Biochemist: The target is a MarR family transcriptional regulator from Halorubrum: MDRINKTDFKILEALADGERNIAANIALEIDANRGYINNRFSYLLSRDLVQRVGPKERSGLYQITEKGEVAVEHKQKYINDTVDNFESFVEDRLSEQTDSG

The starting binder is an antibody Fv: VH: DVQLQESGPSLVKPSQTLSLTCSVTGDSGRPRRWSWIRKFPGNRLEYMGYVFTSGDTFYNPSLKSRISITRDTSKNQYYLDLNSVTTEDTATYYCANRRLGYWGQGTLVTVSA VL: DIVLTQSPATLSVTPGNSVSLSCRASQSVEELLHWYQQKSHESPRLLIKYASQRESGIPSRFRGRGRGTRFRLSINSVETEDFGMYFCQQRRGGTYTFGGGTKLEIK

Backbone model:
């Protein structure tokens, strides 16, 4: 099972206020290798934790999703290993938010 | 229309702890990073640190031994504690969001005997 | 530590004229350089983000440029409401540092 890692949380936290940004800016902000950050953005996209925004796919702008916000909100449960499957936990929390709204 | 308001004492004696509250209203309750910044006499600005909704913190290394930033998400309030203050900690203290695009109005704290 | 050096410390200008403010970084911040305005008795206001991107609601007479270690903020046709302090700020590595400011005052 693929797992979200510490770098992924740094990316999500850098996007958590809903700011749209390019991967190069995020890499510099968190002091990480650009190639590695690009690979992590591919992972985050595949898990629907971030999304591309703008009129073209090549605009390079990313934004955090609601799923990504839930993941960041509950980061400590991941770090402390207090849930069996973190992604399932996140998806359950996301469903509760949409259902109660 | 997110609004931030700093509150706390305006006068603190040396060696005491400076404690301030940032109250946030109009926010959606989504995960956010809230920062503390101070402006010294003479217009020098210093970023102090942040707390995230999760409880994670970052502290400016120059302050790390003395600073604590905490939160109470149920009250949507964020707290700054700065220990062992001296007259050099006299400044206007602001809270702000991660991007520093929204700032509170600031509160002047004077440290004197 | 990335030190930001702003010059001049004070800039006197007659309304209607144009000015340019300088910010230098002690090491490269690429485009992670931001500009703030602070008028008397007000909180700082974000003007320019990422060297050249105006924040929503900022008049087009404010323009930022630069990359790496050299940055400038230009104000074309200064208006009376523009007088105050201007600060640059960087966020490389997650810790913000600010320049010492430039005071823009009426000549």
């Amino acid at each position: 099972m693929d797992r979200i890692n510490k770098t992924d949380f740094k990316i999500l936290e850098a996007l958590a206020d809903g700011e749209r940004n390019i991967a190069a800016n995020i890499a510099l902000e968190i002091d990480a290798n650009r190639g590695y950050i690009n690979n992590r953005f591919s992972y985050l996209l595949s898990r629907d934790l971030v999304q591309r925004v703008g009129p073209k796919e090549r605009s390079g702008l990313y934004q955090i999703t609601e799923k990504g916000e839930v993941a960041v909100e509950h980061k400590q449960k991941y770090i402390n290993d207090t849930v069996d499957n973190f992604e399932s936990f996140v998806e359950d929390r996301l469903s509760e938010q949409t259902d109660s709204g | 229309d997110v609004q931030l308001q700093e509150s706390g004492p305006s006068l603190v004696k040396p060696s005491q702890t400076l404690s301030l509250t940032c109250s946030v209203t109009g926010d959606s309750g989504r995960p956010r990073r809230w920062s503390w910044i101070r402006k010294f006499p003479g217009n020098r600005l210093e970023y102090m640190g942040y707390v995230f909704t999760s409880g994670d913190t970052f502290y400016n290394p120059s302050l790390k031994s003395r600073i604590s930033i905490t939160r109470d998400t149920s009250k949507n309030q964020y707290y700054l504690d700065l220990n062992s203050v001296t007259t050099e900690d006299t400044a206007t203290y602001y809270c702000a969001n991660r991007r520093l695009g929204y700032w509170g109005q600031g509160t002047l704290v004077t440290v004197s005997a | 530590d990335i030190v930001l050096t702003q010059s001049p410390a004070t800039l006197s200008v007659t309304p209607g004229n144009s000015v340019s403010l300088s910010c230098r970084a002690s090491q490269s911040v690429e485009e992670l350089l931001h500009w703030y305005q602070q008028k008397s008795h007000e909180s700082p206001r974000l003007l320019i983000k990422y060297a050249s991107q105006r924040e929503s609601g900022i008049p087009s007479r404010f323009r930022g440029r630069g990359r790496g270690t050299r940055f400038r903020l230009s104000i074309n046709s200064v208006e009376t409401e523009d007088f105050g302090m201007y600060f640059c700020q960087q966020r490389r590595g997650g810790t913000y540092t600010f320049g010492g400011g430039t005071k823009l005052e009426i000549k």

What is the site like?

Structural biologist: Mostly helical and acidic. The heavy chain (HC) faces Glu13, Asp17, Glu69, Val72 and Lys75, while the light chain (LC) covers Asn25, Leu28, Glu29 and the loop residue Asn21. Numbering is sequential along each chain, and residues without HC or LC belong to the target. All structures and outcomes here are computed predictions, not assay measurements.

Biochemist: What happens with HC Asp56 to Glu, HC Arg99 to Lys and LC Tyr50 to Gln?

Structural biologist: That variant is predicted to bind far worse than the start and has no reliable pose. The original residues bond to Lys75 and Gln76, to Asp17, and to Asn21, respectively. Preserving the charges is evidently not enough, though no single mutation can be blamed.

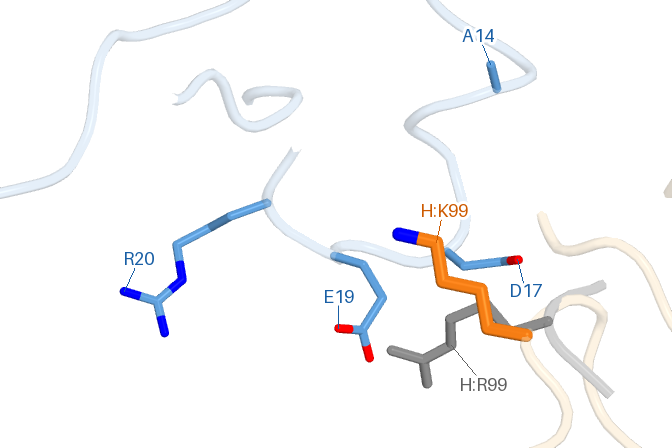
HC Arg99 to Lys near Asp17 and Glu19, with the old side chain gray, the new one orange and target residues blue. Dashes in these pictures mark polar contacts in a single prediction; the discussion ignores those that don't recur across predictions.

Biochemist: And LC Leu32 to Phe with LC Gly94 to Ser?

Structural biologist: Predicted affinity is much lower, and the placement is uncertain. LC Leu32 nestles against Asn25, Leu28 and Glu29, and LC Gly94 hydrogen bonds to Glu29, backbone to backbone. Added bulk may crowd either spot.

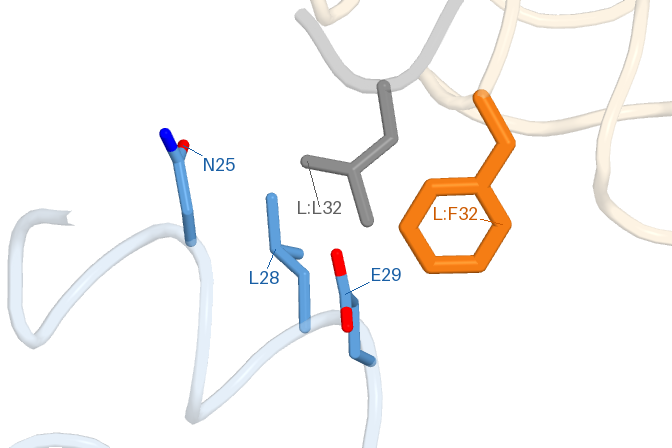
LC Leu32 to Phe beside Asn25, Leu28 and Glu29.

Biochemist: What about HC Asp56 to Leu, LC Tyr50 to Asp and LC Arg92 to Lys?

Structural biologist: Far less likely to bind, by the model, which settles on no pose. Leucine cannot form the salt bridge to Lys75, and aspartate puts negative charge near an acidic surface. Either could matter, as could altering LC Arg92, which lies against Leu28.

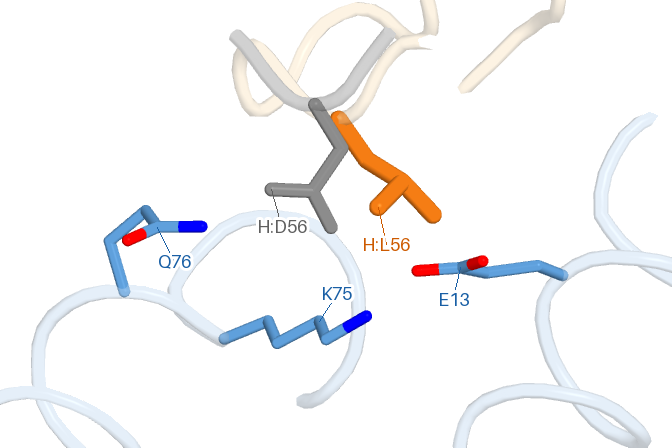
HC Asp56 to Leu, overlaid on the earlier pose, near Glu13, Lys75 and Gln76.

Biochemist: How do HC Arg32 to Ser, HC Arg99 to Gly and LC Tyr96 to Trp fare?

Structural biologist: They are predicted to bind better together, and this variant becomes the incumbent, the design to beat. HC Arg32 only grazed Asp17, whereas serine hydrogen bonds to it. HC Gly99 gives up a salt bridge to Asp17 for a backbone hydrogen bond. LC Trp96 brushes Glu29, and HC Pro31 gains contact with Val72. Small residues may let the loops approach Asp17 closely, but the credit is shared.

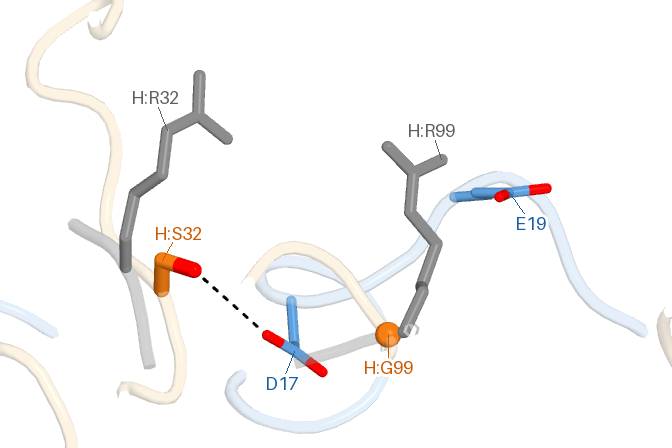
HC Arg99 to Gly and HC Arg32 to Ser near Asp17 and Glu19.

Biochemist: On that background, HC Phe52 to Pro, LC Lys49 to Asn and LC Gly93 to Lys?

Structural biologist: The set is predicted to be very damaging, with no dependable pose. It removes the ring resting on Glu13, Ala16 and Val72 and a framework salt bridge to Glu19, and adds a long side chain where LC Gly93 bonds to the Leu28 backbone.

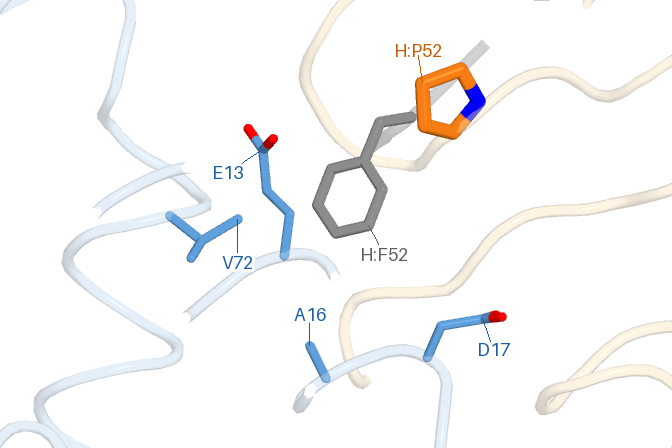
HC Phe52 to Pro near Glu13, Ala16 and Val72.

Biochemist: LC Leu32 to Tyr with LC Trp96 to Lys?

Structural biologist: Predicted affinity is far lower, and the complex is poorly defined. LC Trp96 had little contact to lose, though it may support the loops. This is another ring replacing LC Leu32 against Asn25, Leu28 and Glu29, which hints at limited room.

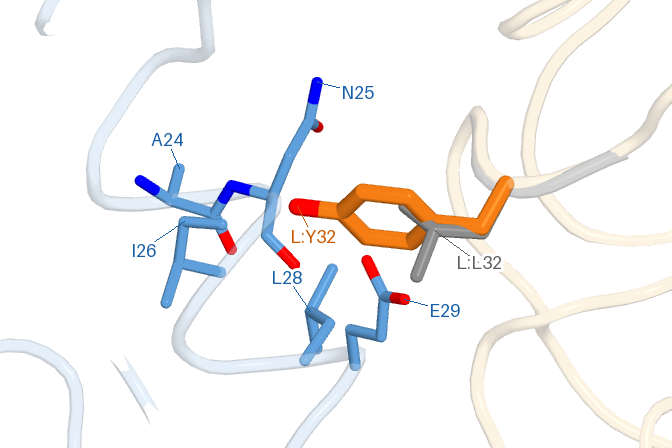
LC Leu32 to Tyr, overlaid on the earlier pose, near Asn25, Leu28 and Glu29.

Biochemist: Suppose HC Pro31 goes to Ile and HC Phe52 to Leu.

Structural biologist: That is predicted to bind much worse, without a trustworthy pose. Both original residues touch Val72, with the proline also meeting Glu69 and Glu73. The replacements remain hydrophobic, so shape or loop rigidity probably matters.

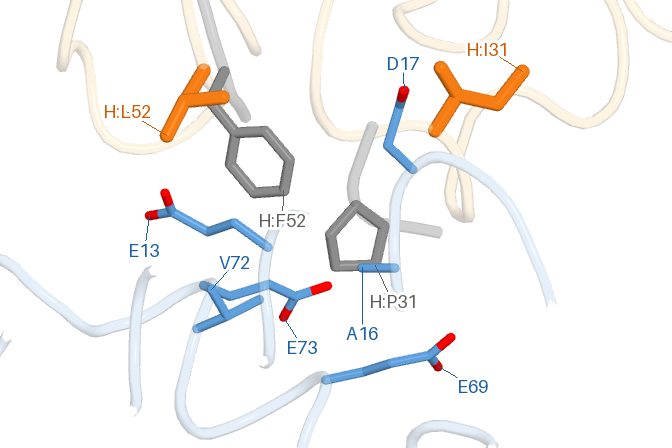
HC Pro31 to Ile and HC Phe52 to Leu, overlaid on the earlier pose, around Ala16, Glu69 and Val72.

Biochemist: What does HC Arg33 to Tyr do alone?

Structural biologist: It makes the Fv far less likely to bind, by the model, and no clear pose emerges. The arginine forms a salt bridge with Glu29, which neutral tyrosine cannot, so this position seems to need arginine's charge or shape.

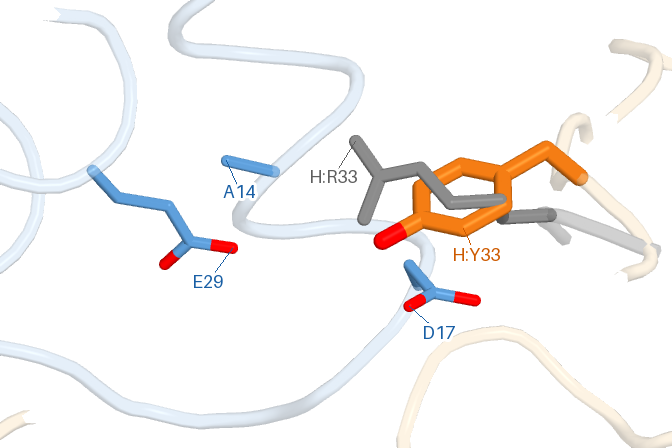
HC Arg33 to Tyr, overlaid on the earlier pose, near Asp17 and Glu29.

Biochemist: And HC Asp56 to Pro with LC Glu30 to Gly?

Structural biologist: Predicted affinity is higher, so both mutations enter the incumbent. Proline loses the bonds to Lys75 and Gln76 but removes a negative charge near Glu13. Glycine mostly gives up contact with Leu28, while also shedding an acid. HC Ser54 now meets Glu73, and LC Gly94 regains its backbone bond to Glu29. Reduced repulsion is plausible, but the pair hides each mutation's contribution.

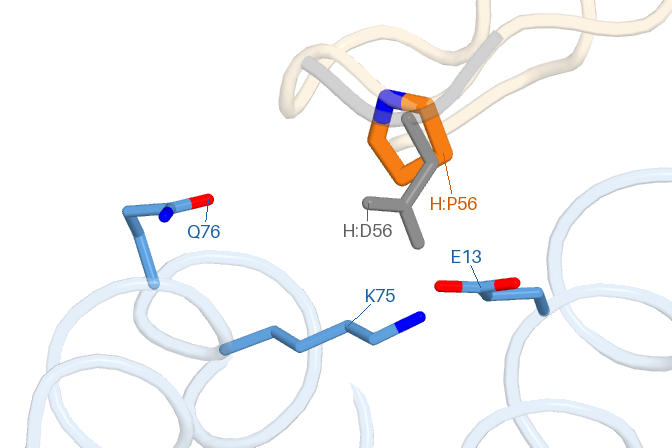
HC Asp56 to Pro near Glu13, Lys75 and Gln76.

Biochemist: What about LC Leu32 to Thr and LC Tyr50 to Thr?

Structural biologist: They are predicted to be strongly damaging. LC Thr32 keeps Asn25 but no longer reaches Leu28 or Glu29, and LC Thr50 loses the hydrogen bond to Asn21. The pose shifts and the LC Gly94 backbone bond goes. Both threonines look too short.

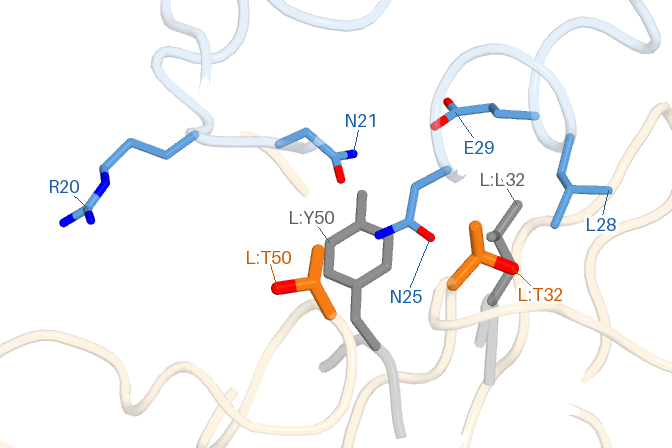
LC Tyr50 to Thr and LC Leu32 to Thr near Asn21, Asn25 and Leu28.

Biochemist: LC Arg92 to Gly with LC Gly94 to Ser?

Structural biologist: This variant is predicted to bind worse, and it adopts a different pose. LC Gly92 loses the packing on Leu28 and only skims Asn25, while LC Ser94 lacks the backbone bond to Glu29. Those contacts may help position the loop.

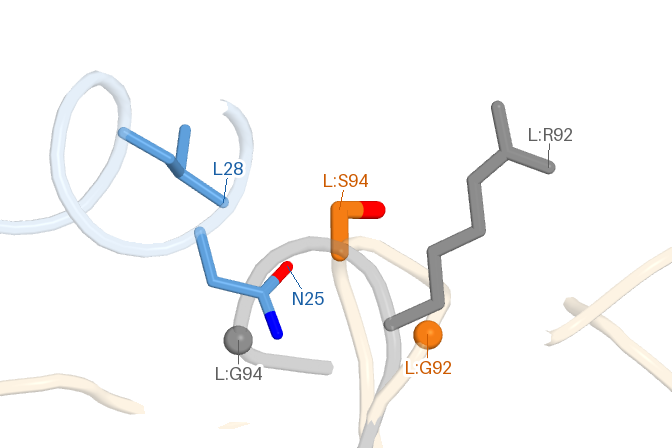
LC Arg92 to Gly and LC Gly94 to Ser near Asn25 and Leu28, with the old binder laid onto the new pose.

Biochemist: How about LC Leu32 to Ile and LC Tyr50 to Ala?

Structural biologist: Much less likely to bind, by the model. Isoleucine retains Asn25 and Leu28 but misses Glu29, alanine loses Asn21, and LC Arg92 comes off Leu28. The subtle change in branching cannot be judged apart from the loss of the tyrosine.

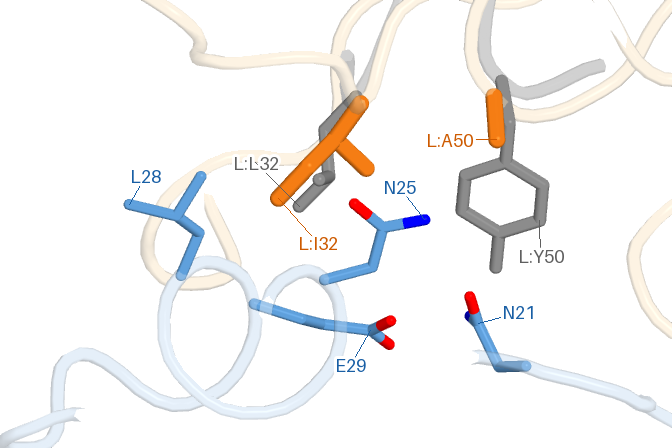
LC Leu32 to Ile and LC Tyr50 to Ala near Asn21, Asn25, Leu28 and Glu29.

Biochemist: Take HC Pro31 to Phe, HC Arg33 to Lys and HC Gly99 to Arg.

Structural biologist: Predicted affinity is far lower, with no convincing pose. In the incumbent, HC Pro31 sits on Glu69 and Val72, HC Arg33 pairs with Glu29, and both HC Arg33 and HC Gly99 bind Asp17 through their backbones. More positive charge need not help if it spoils that close fit.

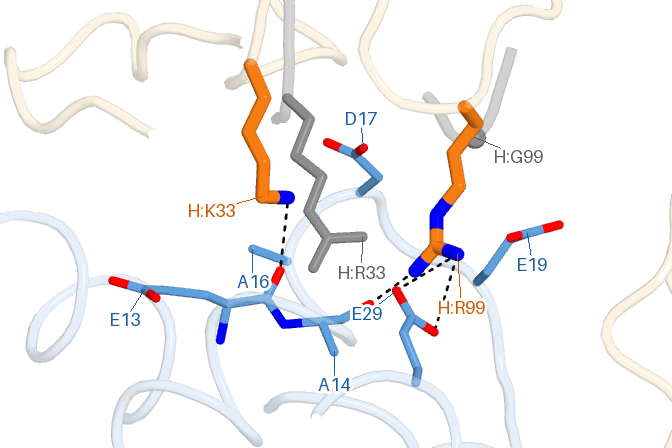
HC Arg33 to Lys and HC Gly99 to Arg near Asp17 and Glu29.

Biochemist: And HC Ser32 to Thr with HC Gly99 to Leu?

Structural biologist: The pair is predicted to bind worse. Threonine keeps the hydrogen bond to Asp17, but leucine leans on that residue where glycine made backbone bonds. HC Arg33 gains a salt bridge to Asp17, yet HC Arg98 and LC Gly94 lose their backbone bonds to Asp17 and Glu29, respectively. Bulk may be holding the backbone away.

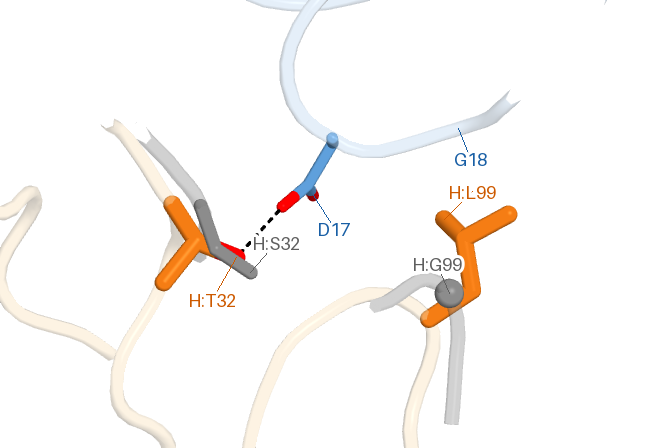
HC Gly99 to Leu and HC Ser32 to Thr near Asp17 and Gly18.

Biochemist: What of HC Pro31 to Tyr, LC Tyr50 to Ser and LC Arg92 to Lys?

Structural biologist: They are predicted to be highly damaging, leaving the placement unresolved. The original residues contact Glu69 and Val72, Asn21 and Asn25, and Leu28, respectively. With such separate patches disturbed together, the cause stays open.

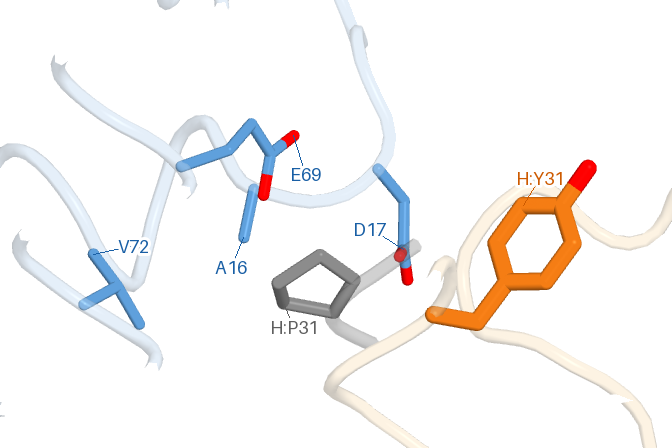
HC Pro31 to Tyr near Glu69 and Val72.

Biochemist: HC Arg33 to His with LC Glu31 to Tyr?

Structural biologist: The model makes this far less likely to bind. Histidine hydrogen bonds to Asp17 but loses the Glu29 salt bridge, while LC residue 31 stays peripheral near Asn25. The pose shifts, HC Arg98 and HC Gly99 lose backbone bonds to Asp17, and LC Tyr50 leaves Asn25. Given the earlier tyrosine result, losing HC Arg33 is the likelier cause.

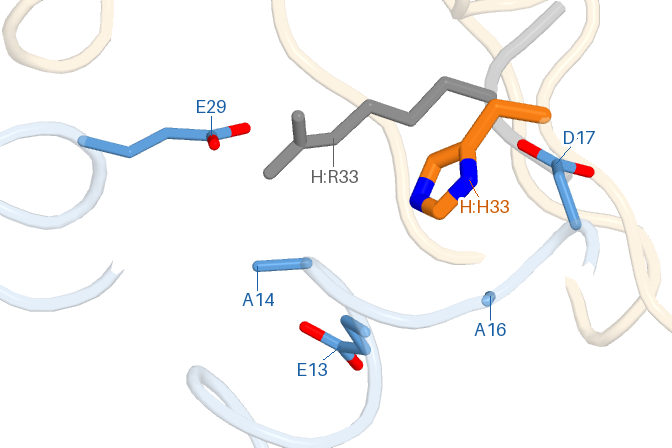
HC Arg33 to His near Asp17 and Glu29.

Biochemist: And HC Arg30 to Tyr by itself?

Structural biologist: It is predicted to bind far worse, with no credible pose. The arginine lies against Glu69 and forms a salt bridge with it. A ring could offer packing but no charge, suggesting that this ion pair is an anchor.

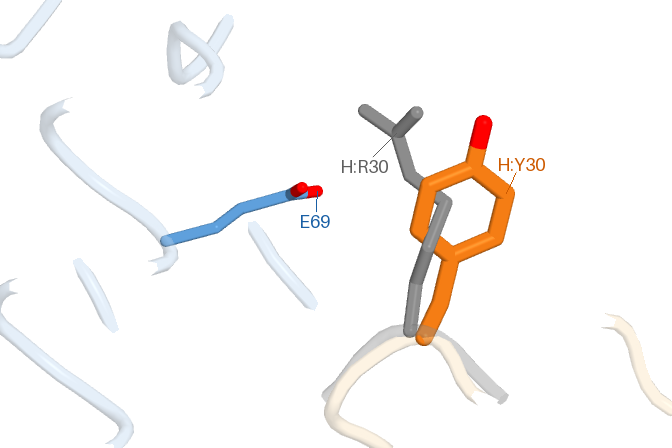
HC Arg30 to Tyr, overlaid on the earlier pose, beside Glu69.

Biochemist: What happens with HC Pro56 to Asp?

Structural biologist: Predicted affinity is much higher, and this becomes the incumbent. Proline hardly touched the target, whereas aspartate restores the Lys75 salt bridge and Gln76 hydrogen bond. HC Ser54 leaves Glu73, but HC Arg33 gains a salt bridge and HC Tyr50 a hydrogen bond to Glu13, perhaps offsetting the repulsion between Glu13 and HC Asp56. The earlier paired gain therefore appears to come from LC Glu30 to Gly, despite the proline.

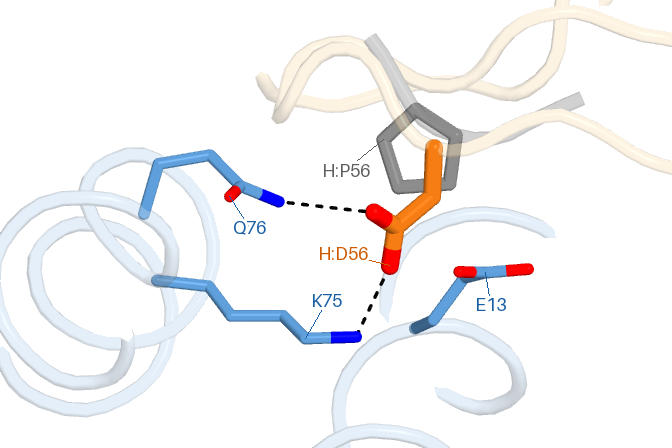
HC Pro56 to Asp near Glu13, Lys75 and Gln76.

Biochemist: Which design is best overall?

Structural biologist: That last variant, which has a confidently modelled interface and is predicted to bind far better than the start. It carries HC Arg32 to Ser, HC Arg99 to Gly, LC Glu30 to Gly and LC Tyr96 to Trp: VH: DVQLQESGPSLVKPSQTLSLTCSVTGDSGRPSRWSWIRKFPGNRLEYMGYVFTSGDTFYNPSLKSRISITRDTSKNQYYLDLNSVTTEDTATYYCANRGLGYWGQGTLVTVSA VL: DIVLTQSPATLSVTPGNSVSLSCRASQSVGELLHWYQQKSHESPRLLIKYASQRESGIPSRFRGRGRGTRFRLSINSVETEDFGMYFCQQRRGGTWTFGGGTKLEIK

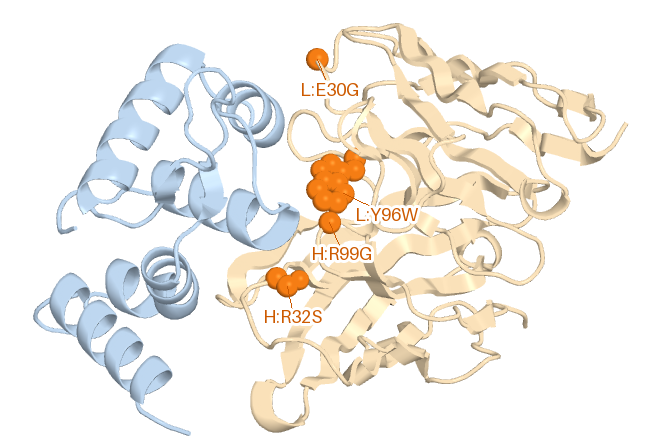
The final complex, with the target pale blue, the binder pale orange and side chains that differ from the start as orange spheres.

Biochemist: So what does this target want from a binder?

Structural biologist: The predictions favor precisely placed charges: HC Arg30 against Glu69, HC Arg33 between Glu13 and Glu29, and HC Asp56 against Lys75 and Gln76. Single mutations support each of these. Comparing variants also favors glycine over glutamate at LC position 30.

The remaining preferences rest on combined mutations and are less certain. Asp17 seems to suit small residues, HC Ser32 and HC Gly99, that allow short polar and backbone bonds. HC Pro31 and HC Phe52 fit around Val72, LC Leu32 and LC Arg92 cover Leu28, and LC Tyr50 reaches Asn21. LC Gly93 and LC Gly94 bring their backbones up to Leu28 and Glu29.

The predictions argue against replacing the anchoring arginines with rings, adding bulk at those glycines, reshaping LC Leu32 or shortening LC Tyr50. Acidic as this surface is, they favor a close fit over simply adding positive charge.